# Designing an antibody against a Vibrio DUF2195 protein

The target is a DUF2195 family protein from Vibrio, or possibly one domain of it. The binding site combines strands with neighboring loops and presents aromatic, aliphatic, polar and charged side chains.

Target sequence: MKFKFLTLLMFVSLNLNAGDTTVETFVHAVYTYGRDTGQAENMLVVKVSNPVQGCEDGFYISPEDNRTNSGFSSLLLSAFHANSKVYFAAYTHDLKIGQHCKAHSIGLVR

Starting antibody Fv: VH: EVQLVESGGGLIQPGGSLRLSCVVSGFTISTYRMSWIRQAPGKGLEWVSVILSDGNIHYADSVKGRFTISRDSSQNTLYLQMNSLRAEDTAVYYCARLSTIENAWGQGTLVTVSS VL: DIQMTQSPSPLSASVGDRVTITCQASQDIIFFLNWYQQKPGKAPKLLIHDAIHLEAGVPSRFSGSGSGTDFTFTISSLQPEDIATYYCQQSYSDSLTFGGGTKVEIK

Folding the sequences together gives this model.
């Protein structure tokens, strides 16, 4: 039983080791930071309803990506209000800040 | 209900060894990062070690080479093997799940290293 | 490891006073800093995550601010039940280091 569960988690971990993770979950919280917060300015931080292995503190959208693509904040806001399932694709090895994974794409799903 | 219960503390002479245990309930230990934090009498909190959910491990510089963190998913238990103990290792040792969504701590177990 | 320096320690104040505690990181940690409260004989309790976000059930008199290397924790009107030691802790790295703590006392 536990070996089967560990093997399944290791398979998911091996997929994460391929540079990306994908998950469908629900948005618990979305934070953004205003001017004069230095590197935090325009970063989006997302907390999800179920912790994701390797991304245990959630996800972030970089200030540059959020600034250049308003779709990130729009989709996250819509998902939060509608309590809609959200797809995240994120980097799991490089570009992490602690256990916050950098998301490179998000989407609403049903 | 989430619970973390430490045990294995006690009095030991310098150079000795102890193994701390933390039995968790209400969650599966391997799905969360797990940490040891210690607090010397009258002093502040000191992070000691973490094992991430993927199995990666980090140690504070003060304990590297002497302490080993591990977990046993079948017993839902976190361990800290402490070797070559020194007087400055005297502290209450806490087991913690340090997550901004679900932060949880045990009650601590006292380790005293004294001649 | 990232060093976290807290001040003042200790701190005495009267009920109703505004209390301010600072925390300085040895490197830029963006805003990945948490604040904990520890009462005597108890395990620490998380109050604020990611510099500014109050945990559920935490009174609104508590607040956090800052980013980069300099962070501030504020109690807008000190209450008797706020007697505790307060710690900052960074989660920017996997080495989850704490500040030295600030003991808050009622004078």
């Amino acid at each position: 039983m536990k070996f089967k569960f560990l093997t399944l988690l290791m398979f998911v971990s091996l997929n994460l080791n391929a540079g990306d993770t994908t998950v469908e979950t629900f948005v618990h919280a979305v934070y953004t930071y205003g001017r004069d917060t230095g590197q935090a300015e325009n970063m989006l931080v997302v907390k999800v309803s179920n912790p994701v292995q390797g991304c245990e503190d959630g996800f972030y959208i970089s200030p540059e990506d959020n600034r250049t693509n308003s779709g990130f904040s729009s989709l996250l806001l819509s998902a939060f209000h509608a309590n809609s399932k959200v797809y995240f694709a994120a980097y799991t090895h490089d570009l992490k800040i602690g256990q916050h994974c950098k998301a490179h794409s998000i989407g609403l799903v049903r | 209900e989430v619970q973390l219960v430490e045990s294995g503390g006690g009095l030991i002479q310098p150079g000795g060894s102890l193994r701390l245990s933390c039995v968790v309930s209400g969650f599966t230990i391997s799905t969360y990062r797990m940490s040891w934090i210690r607090q010397a009498p009258g002093k502040g909190l000191e992070w000691v070690s973490v094992i991430l959910s993927d199995g990666n491990i980090h140690y504070a510089d003060s304990v590297k080479g002497r302490f080993t963190i591990s977990r046993d998913s079948s017993q839902n238990t976190l361990y800290l093997q402490m070797n070559s103990l020194r007087a400055e290792d005297t502290a209450v040792y806490y087991c913690a799940r340090l997550s901004t969504i679900e932060n949880a701590w045990g009650q601590g177990t006292l380790v005293t290293v004294s001649s | 490891d990232i060093q976290m320096t807290q001040s003042p320690s200790p701190l005495s104040a009267s009920v109703g006073d505004r209390v301010t505690i600072t925390c300085q990181a040895s490197q830029d940690i963006i805003f990945f800093l948490n604040w904990y409260q520890q009462k005597p004989g108890k395990a620490p309790k998380l109050l604020i995550h990611d510099a500014i976000h109050l945990e559920a059930g935490v009174p609104s008199r508590f607040s956090g601010s800052g980013s980069g290397t300099d962070f501030t924790f504020t109690i807008s009107s000190l209450q008797p039940e706020d007697i505790a030691t307060y710690y900052c802790q960074q989660s920017y790295s996997d080495s989850l280091t704490f500040g030295g703590g600030t003991k808050v006392e009622i004078k």

Numbering is sequential along each chain, and antibody residues are marked heavy-chain or light-chain. All structures and binding changes here are computed, not measured. Each variant is built on and compared with the working design, the best so far.

## The light-chain loops and the heavy-chain rim

Q: Light-chain Asp28 hydrogen-bonds to target Gln39, and light-chain Ile30 rests on Gln39 and Ala40. Is the variant with Asp28 to Phe and Ile30 to Val predicted to be the better binder?

A: No, it is predicted to be comparable and is not kept. Phe28 lies against Gln39, while Val30 retains Ala40. New packing may offset the lost hydrogen bond.

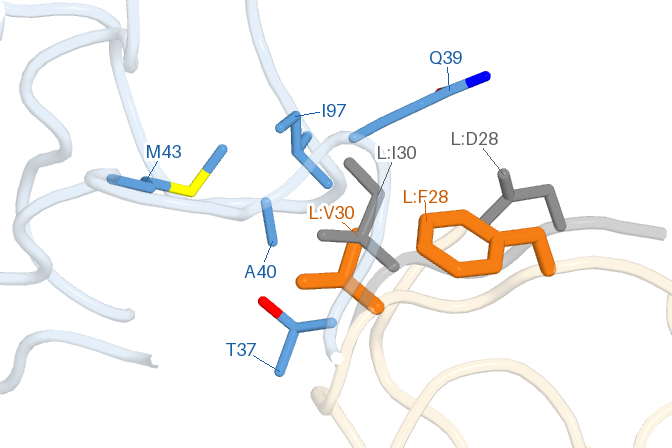
Light-chain Asp28 to Phe and Ile30 to Val near target Gln39 and Ala40, with old side chains gray, new ones orange and target residues blue. Each close-up shows one of several predicted models, with close polar atoms joined by dashes; a bond that most other predictions lack is treated as absent in the text.

Q: Heavy-chain Tyr32 leans on target Pro51. Light-chain Asp50 forms a salt bridge with target Lys47 and a backbone hydrogen bond to Tyr33. In the model, do Tyr32 to Ser and Asp50 to Val tighten or loosen the complex?

A: They loosen the modelled complex. Ser32 only grazes target Glu56. Val50 keeps the backbone bond and meets target Tyr31, but cannot pair with Lys47. Losing the ring, the charge or both could be responsible.

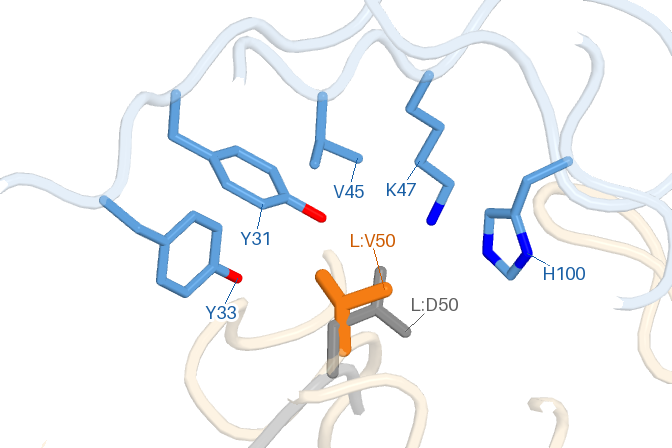
Light-chain Asp50 to Val near target Tyr31, Tyr33 and Lys47.

Q: With the same contacts to Pro51, Lys47 and Tyr33 at stake, are heavy-chain Tyr32 to His and light-chain Asp50 to Ser expected to make binding more or less avid?

A: Far less avid, by prediction. No reliable pose emerges, so new contacts cannot be read. Both variants at these positions remove the acid facing Lys47, but both also replace the tyrosine.

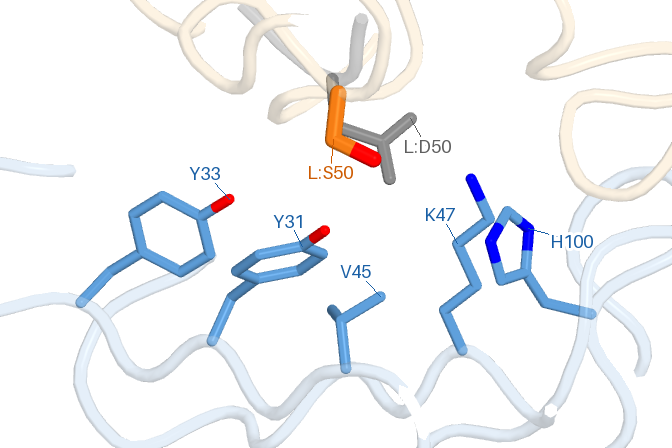
Light-chain Asp50 to Ser near target Tyr33 and Lys47.

Q: Heavy-chain Asp54 just brushes target Gln53, as light-chain Ser93 does target Gly98. Do Asp54 to Tyr and Ser93 to Asn give a better predicted binder?

A: No, a comparable one. Tyr54 spreads over target Gln53, Gly54, Thr92 and His93, while Asn93 stays peripheral. Heavy-chain Ser53 loses its hydrogen bonds to target Glu56, which may cancel the added packing.

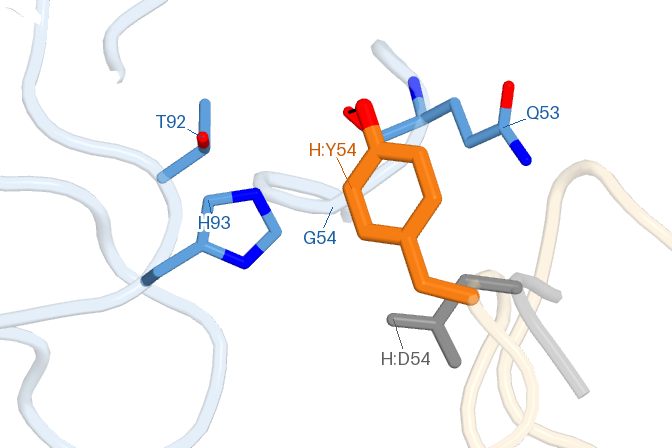
Heavy-chain Asp54 to Tyr beside target Gln53, Gly54, Thr92 and His93.

Q: Light-chain Ile30 sits against target Gln39 and Ala40. Does Ile30 to Trp tighten or loosen the computed complex?

A: Neither, as modelled. The indole hydrogen-bonds to Gln39 and extends the packing to target Met43 and Ile97. The contacts do not explain why this brings no gain.

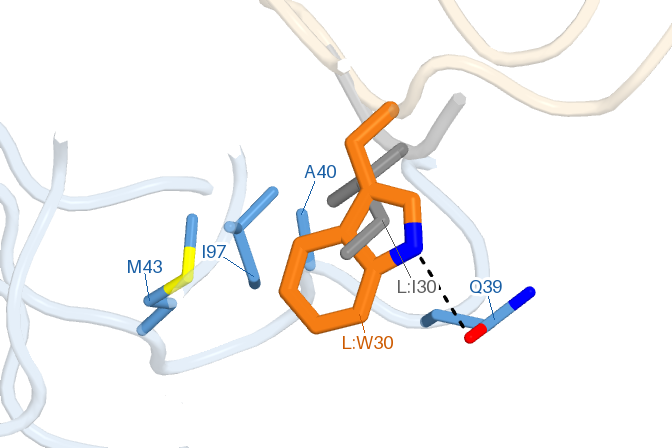
Light-chain Ile30 to Trp among target Gln39, Ala40, Met43 and Ile97.

Q: Heavy-chain Asp54 only skims target Gln53. Should the Asp54 to Asn variant bind more or less avidly?

A: About equally, in the prediction. Asn54 makes no lasting contact, suggesting that the charge here matters little. The starting antibody remains the working design.

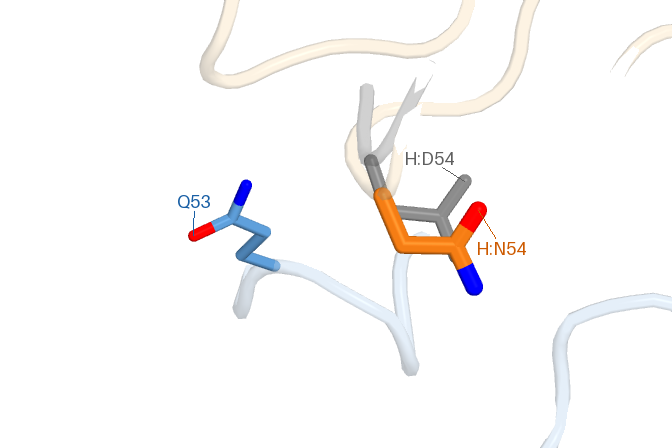
Heavy-chain Asp54 to Asn near target Gln53.

## Around the Gln99 loop and the Tyr33 strand

Q: Heavy-chain Leu52 touches target Gln99, light-chain Asp94 hydrogen-bonds to it, and light-chain Ile30 contacts Gln39 and Ala40. Is a variant combining Leu52 to Tyr, Asp94 to Asn and Ile30 to Trp predicted to bind better?

A: Yes, it is predicted better and becomes the working design. Tyr52 lies against target Glu56 and Gln99 and hydrogen-bonds to the latter. Trp30 again reaches Met43 and Ile97, while Asn94 hardly meets Gln99. Since Trp30 alone made no difference, the gain probably needs at least one of the other mutations.

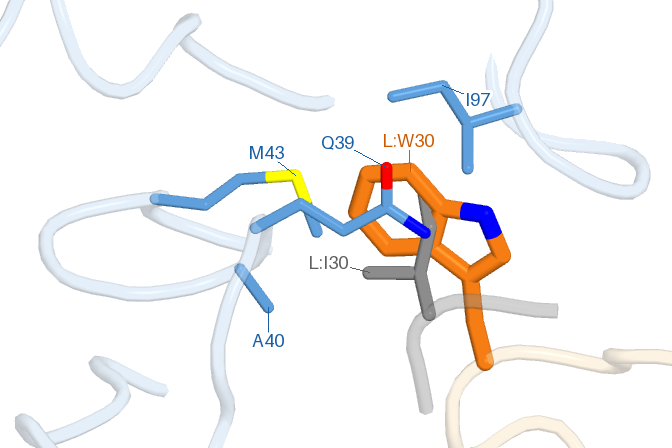
Light-chain Ile30 to Trp against target Gln39, Ala40, Met43 and Ile97.

Q: Heavy-chain Ser53 rests on target Gln53, bonds through its backbone to Gln53 and Glu56, and offers its hydroxyl to Glu56. Does Ser53 to Ala tighten or loosen the modelled complex?

A: Neither, and the serine stays. Ala53 holds on to Gln53 but gives up the bonds to Glu56. These may be worth little because water can satisfy the same groups.

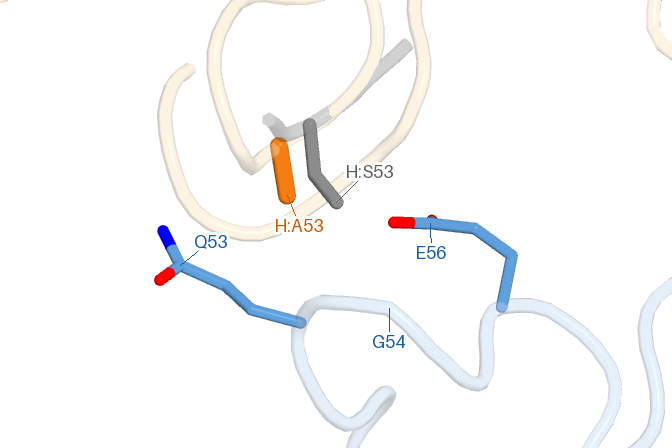
Heavy-chain Ser53 to Ala near target Gln53, Gly54 and Glu56.

Q: Light-chain Phe31 covers target Tyr33, Ala40, Met43 and Val45. Is the Phe31 to Ile variant expected to bind more or less avidly?

A: More avidly, by prediction, and the mutation is carried forward. Ile31 trades Val45 for Thr37 and keeps the rest. Light-chain Asp50 regains its backbone bond to Tyr33, and light-chain Ser67 engages target Asp36 and Thr37. The smaller, branched side chain may let the light chain settle more snugly.

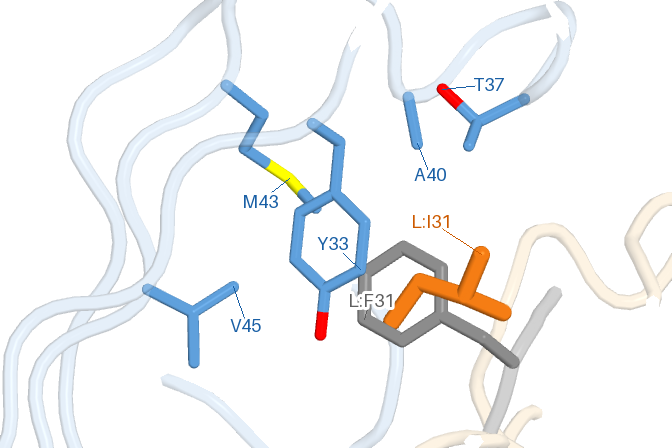
Light-chain Phe31 to Ile among target Tyr33, Thr37, Ala40, Met43 and Val45.

## Along the loop from Pro51 to Asp57

Q: Heavy-chain Tyr32 lies on target Pro51, while heavy-chain Asp54 now has no stable partner. Do Tyr32 to Phe and Asp54 to Leu make a better predicted binder?

A: Yes, predicted better, and both join the working design. Phe32 preserves the Pro51 contact, and Leu54 settles on target Gln53 and Gly54. Leucine's new packing is a plausible cause, though neither mutation is isolated and Tyr54 covered this surface without a net gain.

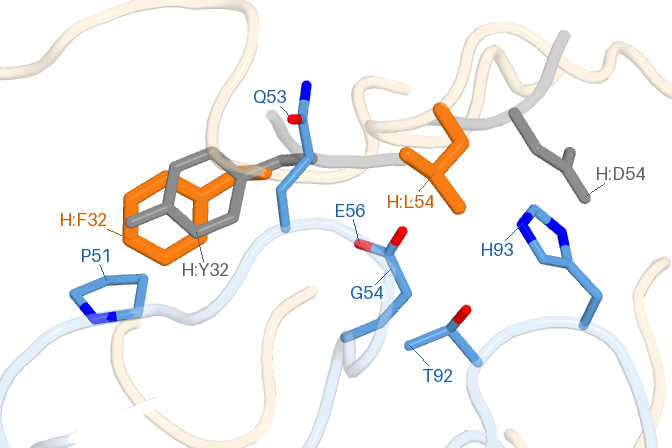
Heavy-chain Tyr32 to Phe and Asp54 to Leu near target Pro51, Gln53 and Gly54.

Q: Heavy-chain Ser99 makes glancing contact with target Glu56 and Asp57. In the model, does Ser99 to Tyr tighten or loosen the complex?

A: Neither; the modelled grip is about the same. Tyr99 reaches target Pro51 and hydrogen-bonds to the Val48 backbone. Neighboring heavy-chain Thr100 loses bonds to target Lys47 and Asp57, so the ring seems to exchange one set of contacts for another.

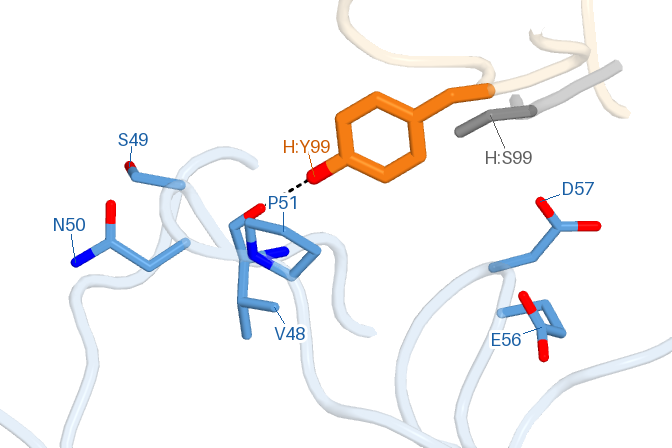
Heavy-chain Ser99 to Tyr near target Val48, Pro51, Glu56 and Asp57.

Q: Heavy-chain Phe32 rests on target Pro51, and light-chain Ser91 lightly brushes target Asp57, Gly98 and Gln99. With Phe32 to Tyr and Ser91 to Asp, is predicted binding more or less avid?

A: Less avid, as computed. Tyr32 still meets Pro51, but Asp91 places a negative charge close to Asp57. Repulsion is the likelier cause, although this pair cannot establish it.

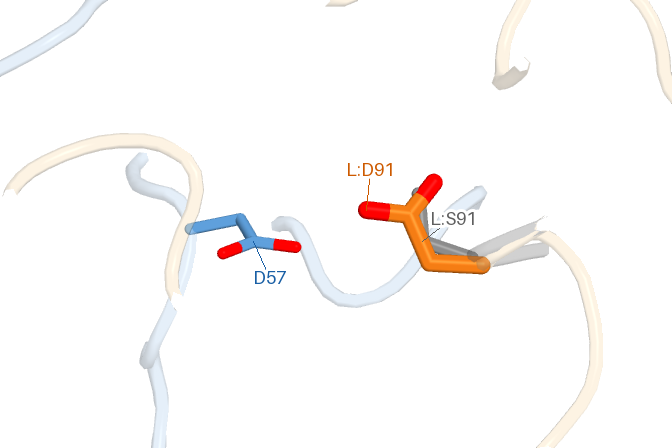
Light-chain Ser91 to Asp beside target Asp57.

Q: Light-chain Ser91 sits at the fringe of that same patch. Is Ser91 to Asp alone predicted to improve on the working design?

A: No, it is predicted worse. Asp91 gains a backbone hydrogen bond to target Gln99 but again approaches Asp57, and light-chain Tyr92 and Asn94 lose their bonds to Gln99. This mutation is enough to do harm, which supports the repulsion argument.

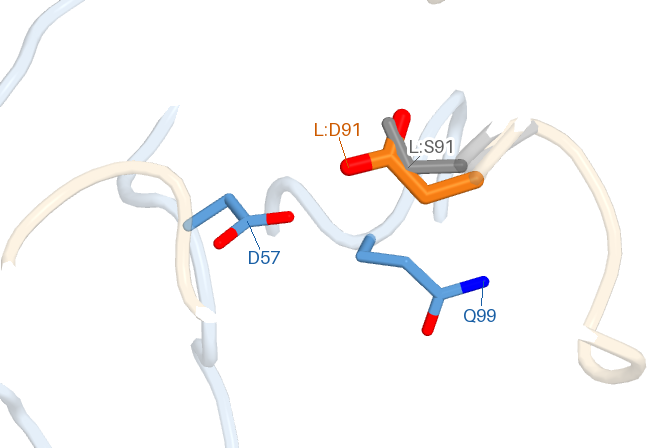
Light-chain Ser91 to Asp near target Asp57 and Gln99.

Q: Heavy-chain Phe32 contacts target Pro51, and heavy-chain Ser99 skirts Glu56 and Asp57. Do Phe32 to Tyr and Ser99 to Thr tighten or loosen the computed complex?

A: Neither, as modelled, so they are set aside. Tyr32 stays on Pro51, and Thr99 remains marginal. Either ring appears to serve, which points indirectly to Leu54 as the source of the earlier gain.

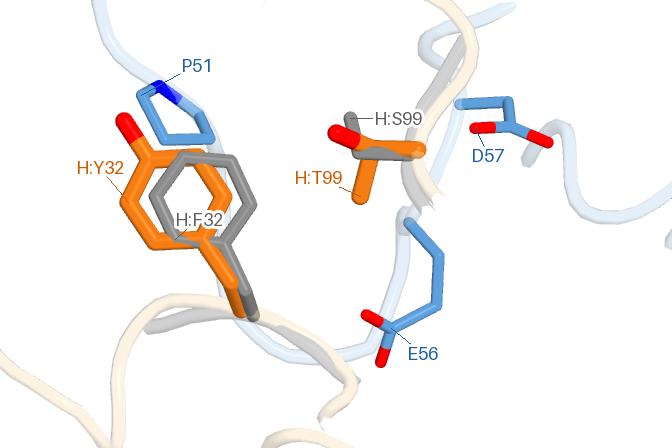
Heavy-chain Phe32 to Tyr and Ser99 to Thr near target Pro51, Glu56 and Asp57.

## The Met43 patch and the polar contacts

Q: Light-chain Trp30 spans target Gln39, Ala40, Met43 and Ile97. Is the Trp30 to Leu variant expected to bind more or less avidly?

A: Far less avidly, by prediction. Leu30 keeps Gln39 and Ile97 but leaves Ala40 and Met43, and light-chain Asp28 loses its bond to Gln39. Smaller residues did as well as tryptophan in the starting antibody, so the indole's value seems to depend on its surroundings, perhaps on the neighboring change from Phe31 to Ile.

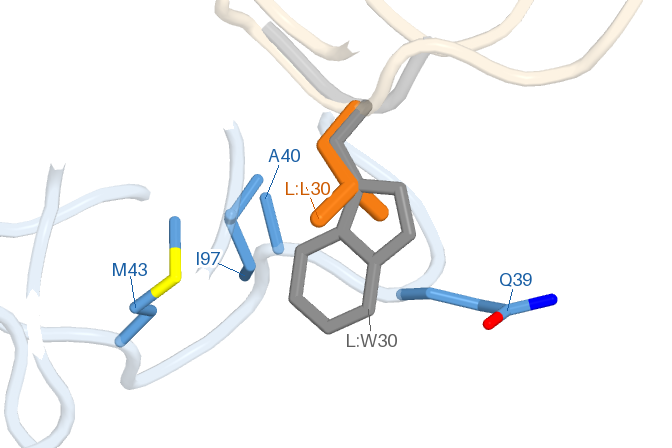
Light-chain Trp30 to Leu among target Gln39, Ala40, Met43 and Ile97.

Q: Heavy-chain Thr100 hydrogen-bonds to target Lys47 and Asp57, while light-chain Phe32 nestles against target Met43, Ile97, Gly98 and His100. Do Thr100 to Arg and Phe32 to Ile give a better predicted binder?

A: No, a far worse one, with no dependable pose. Arginine might crowd or repel Lys47, and isoleucine might underfill the ring's place, but the effects cannot be separated.

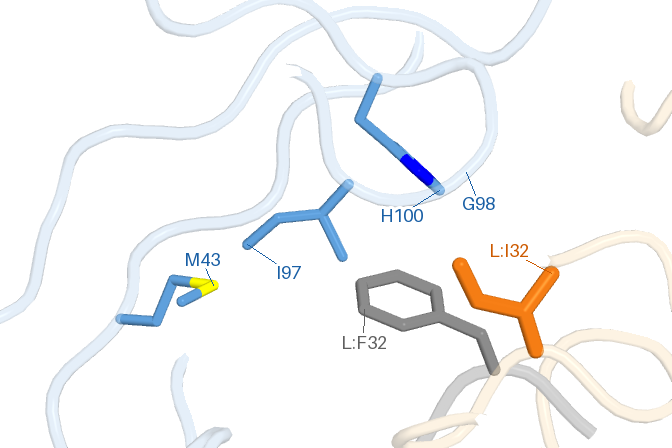
Light-chain Phe32 to Ile near target Met43, Ile97, Gly98 and His100.

Q: Heavy-chain Ser30 makes a backbone hydrogen bond to target Gln53. Does Ser30 to Asn tighten or loosen the modelled complex?

A: Neither, and the serine is retained. Asn30 makes the same bond, presumably because it does not rely on the side chain.

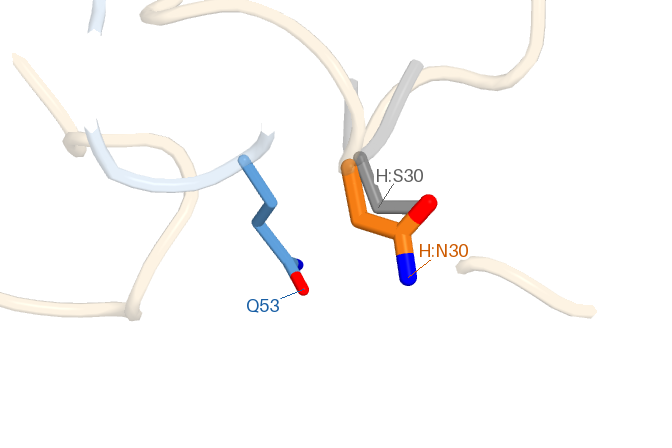
Heavy-chain Ser30 to Asn beside target Gln53.

Q: Heavy-chain Thr100 links target Lys47 and Asp57, and light-chain Tyr92 bonds through its backbone to target Gln99. Should Thr100 to Val with Tyr92 to Ser bind more or less avidly?

A: Less avidly, in the prediction. Val100 touches Lys47 but makes no hydrogen bonds, and Ser92 bonds to the target Gly98 backbone instead of Gln99. Valine resembles threonine in shape, so the missing hydroxyl is a reasonable suspect, though losing the tyrosine may contribute.

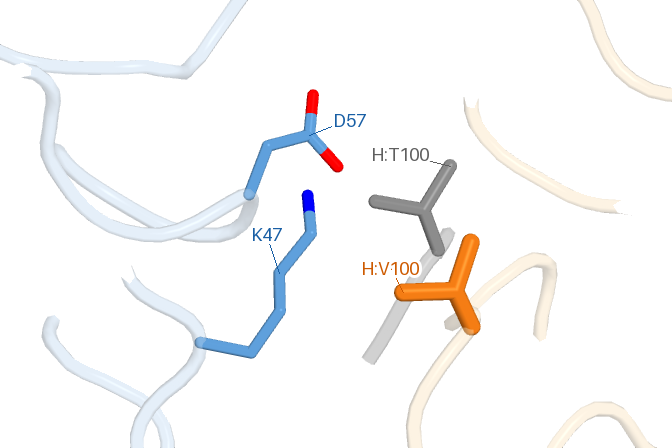
Heavy-chain Thr100 to Val near target Lys47 and Asp57.

## The complex as a whole

The best design carries heavy-chain Tyr32 to Phe, Leu52 to Tyr and Asp54 to Leu, with light-chain Ile30 to Trp, Phe31 to Ile and Asp94 to Asn. It is predicted to bind far better than the starting antibody, with a confidently modelled interface.

Final sequence: VH: EVQLVESGGGLIQPGGSLRLSCVVSGFTISTFRMSWIRQAPGKGLEWVSVIYSLGNIHYADSVKGRFTISRDSSQNTLYLQMNSLRAEDTAVYYCARLSTIENAWGQGTLVTVSS VL: DIQMTQSPSPLSASVGDRVTITCQASQDIWIFLNWYQQKPGKAPKLLIHDAIHLEAGVPSRFSGSGSGTDFTFTISSLQPEDIATYYCQQSYSNSLTFGGGTKVEIK

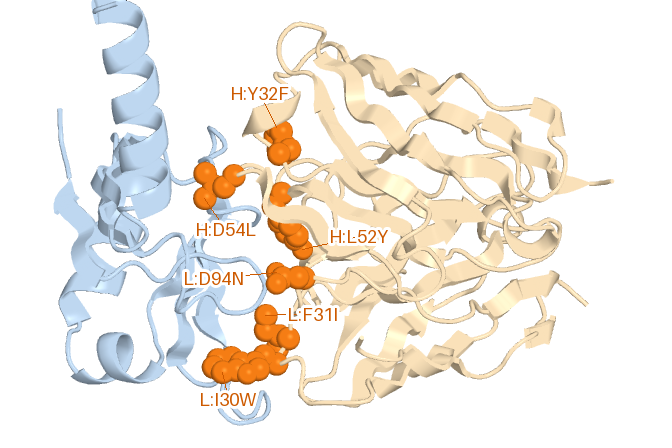
The whole final complex, with the target pale blue, the antibody pale orange and side chains that differ from the start as orange spheres.

## What the target wants

The predictions favor a fitted hydrophobic cover over target Tyr33, Ala40, Met43 and Ile97, supplied by light-chain Trp30, Ile31 and Phe32. In this setting, position 30 prefers tryptophan to leucine, while position 31 prefers isoleucine to phenylalanine.

On the heavy chain, they favor Phe or Tyr at 32 against Pro51, Tyr52 beside Glu56 and Gln99, and Leu54 over Gln53 and Gly54, although these were only tested alongside other mutations. Heavy-chain positions 30, 53 and 99 tolerate the replacements tried.

Target Lys47 and Asp57 appear to want matched polar partners: light-chain Asp50 for the lysine, heavy-chain Arg33 for the aspartate, and the hydroxyl of heavy-chain Thr100 for both. Arg33 was never varied, and the others changed only in paired mutations. The predictions argue against an acid at light-chain 91, against disturbing that polar network, and against assuming that extra contacts always tighten binding.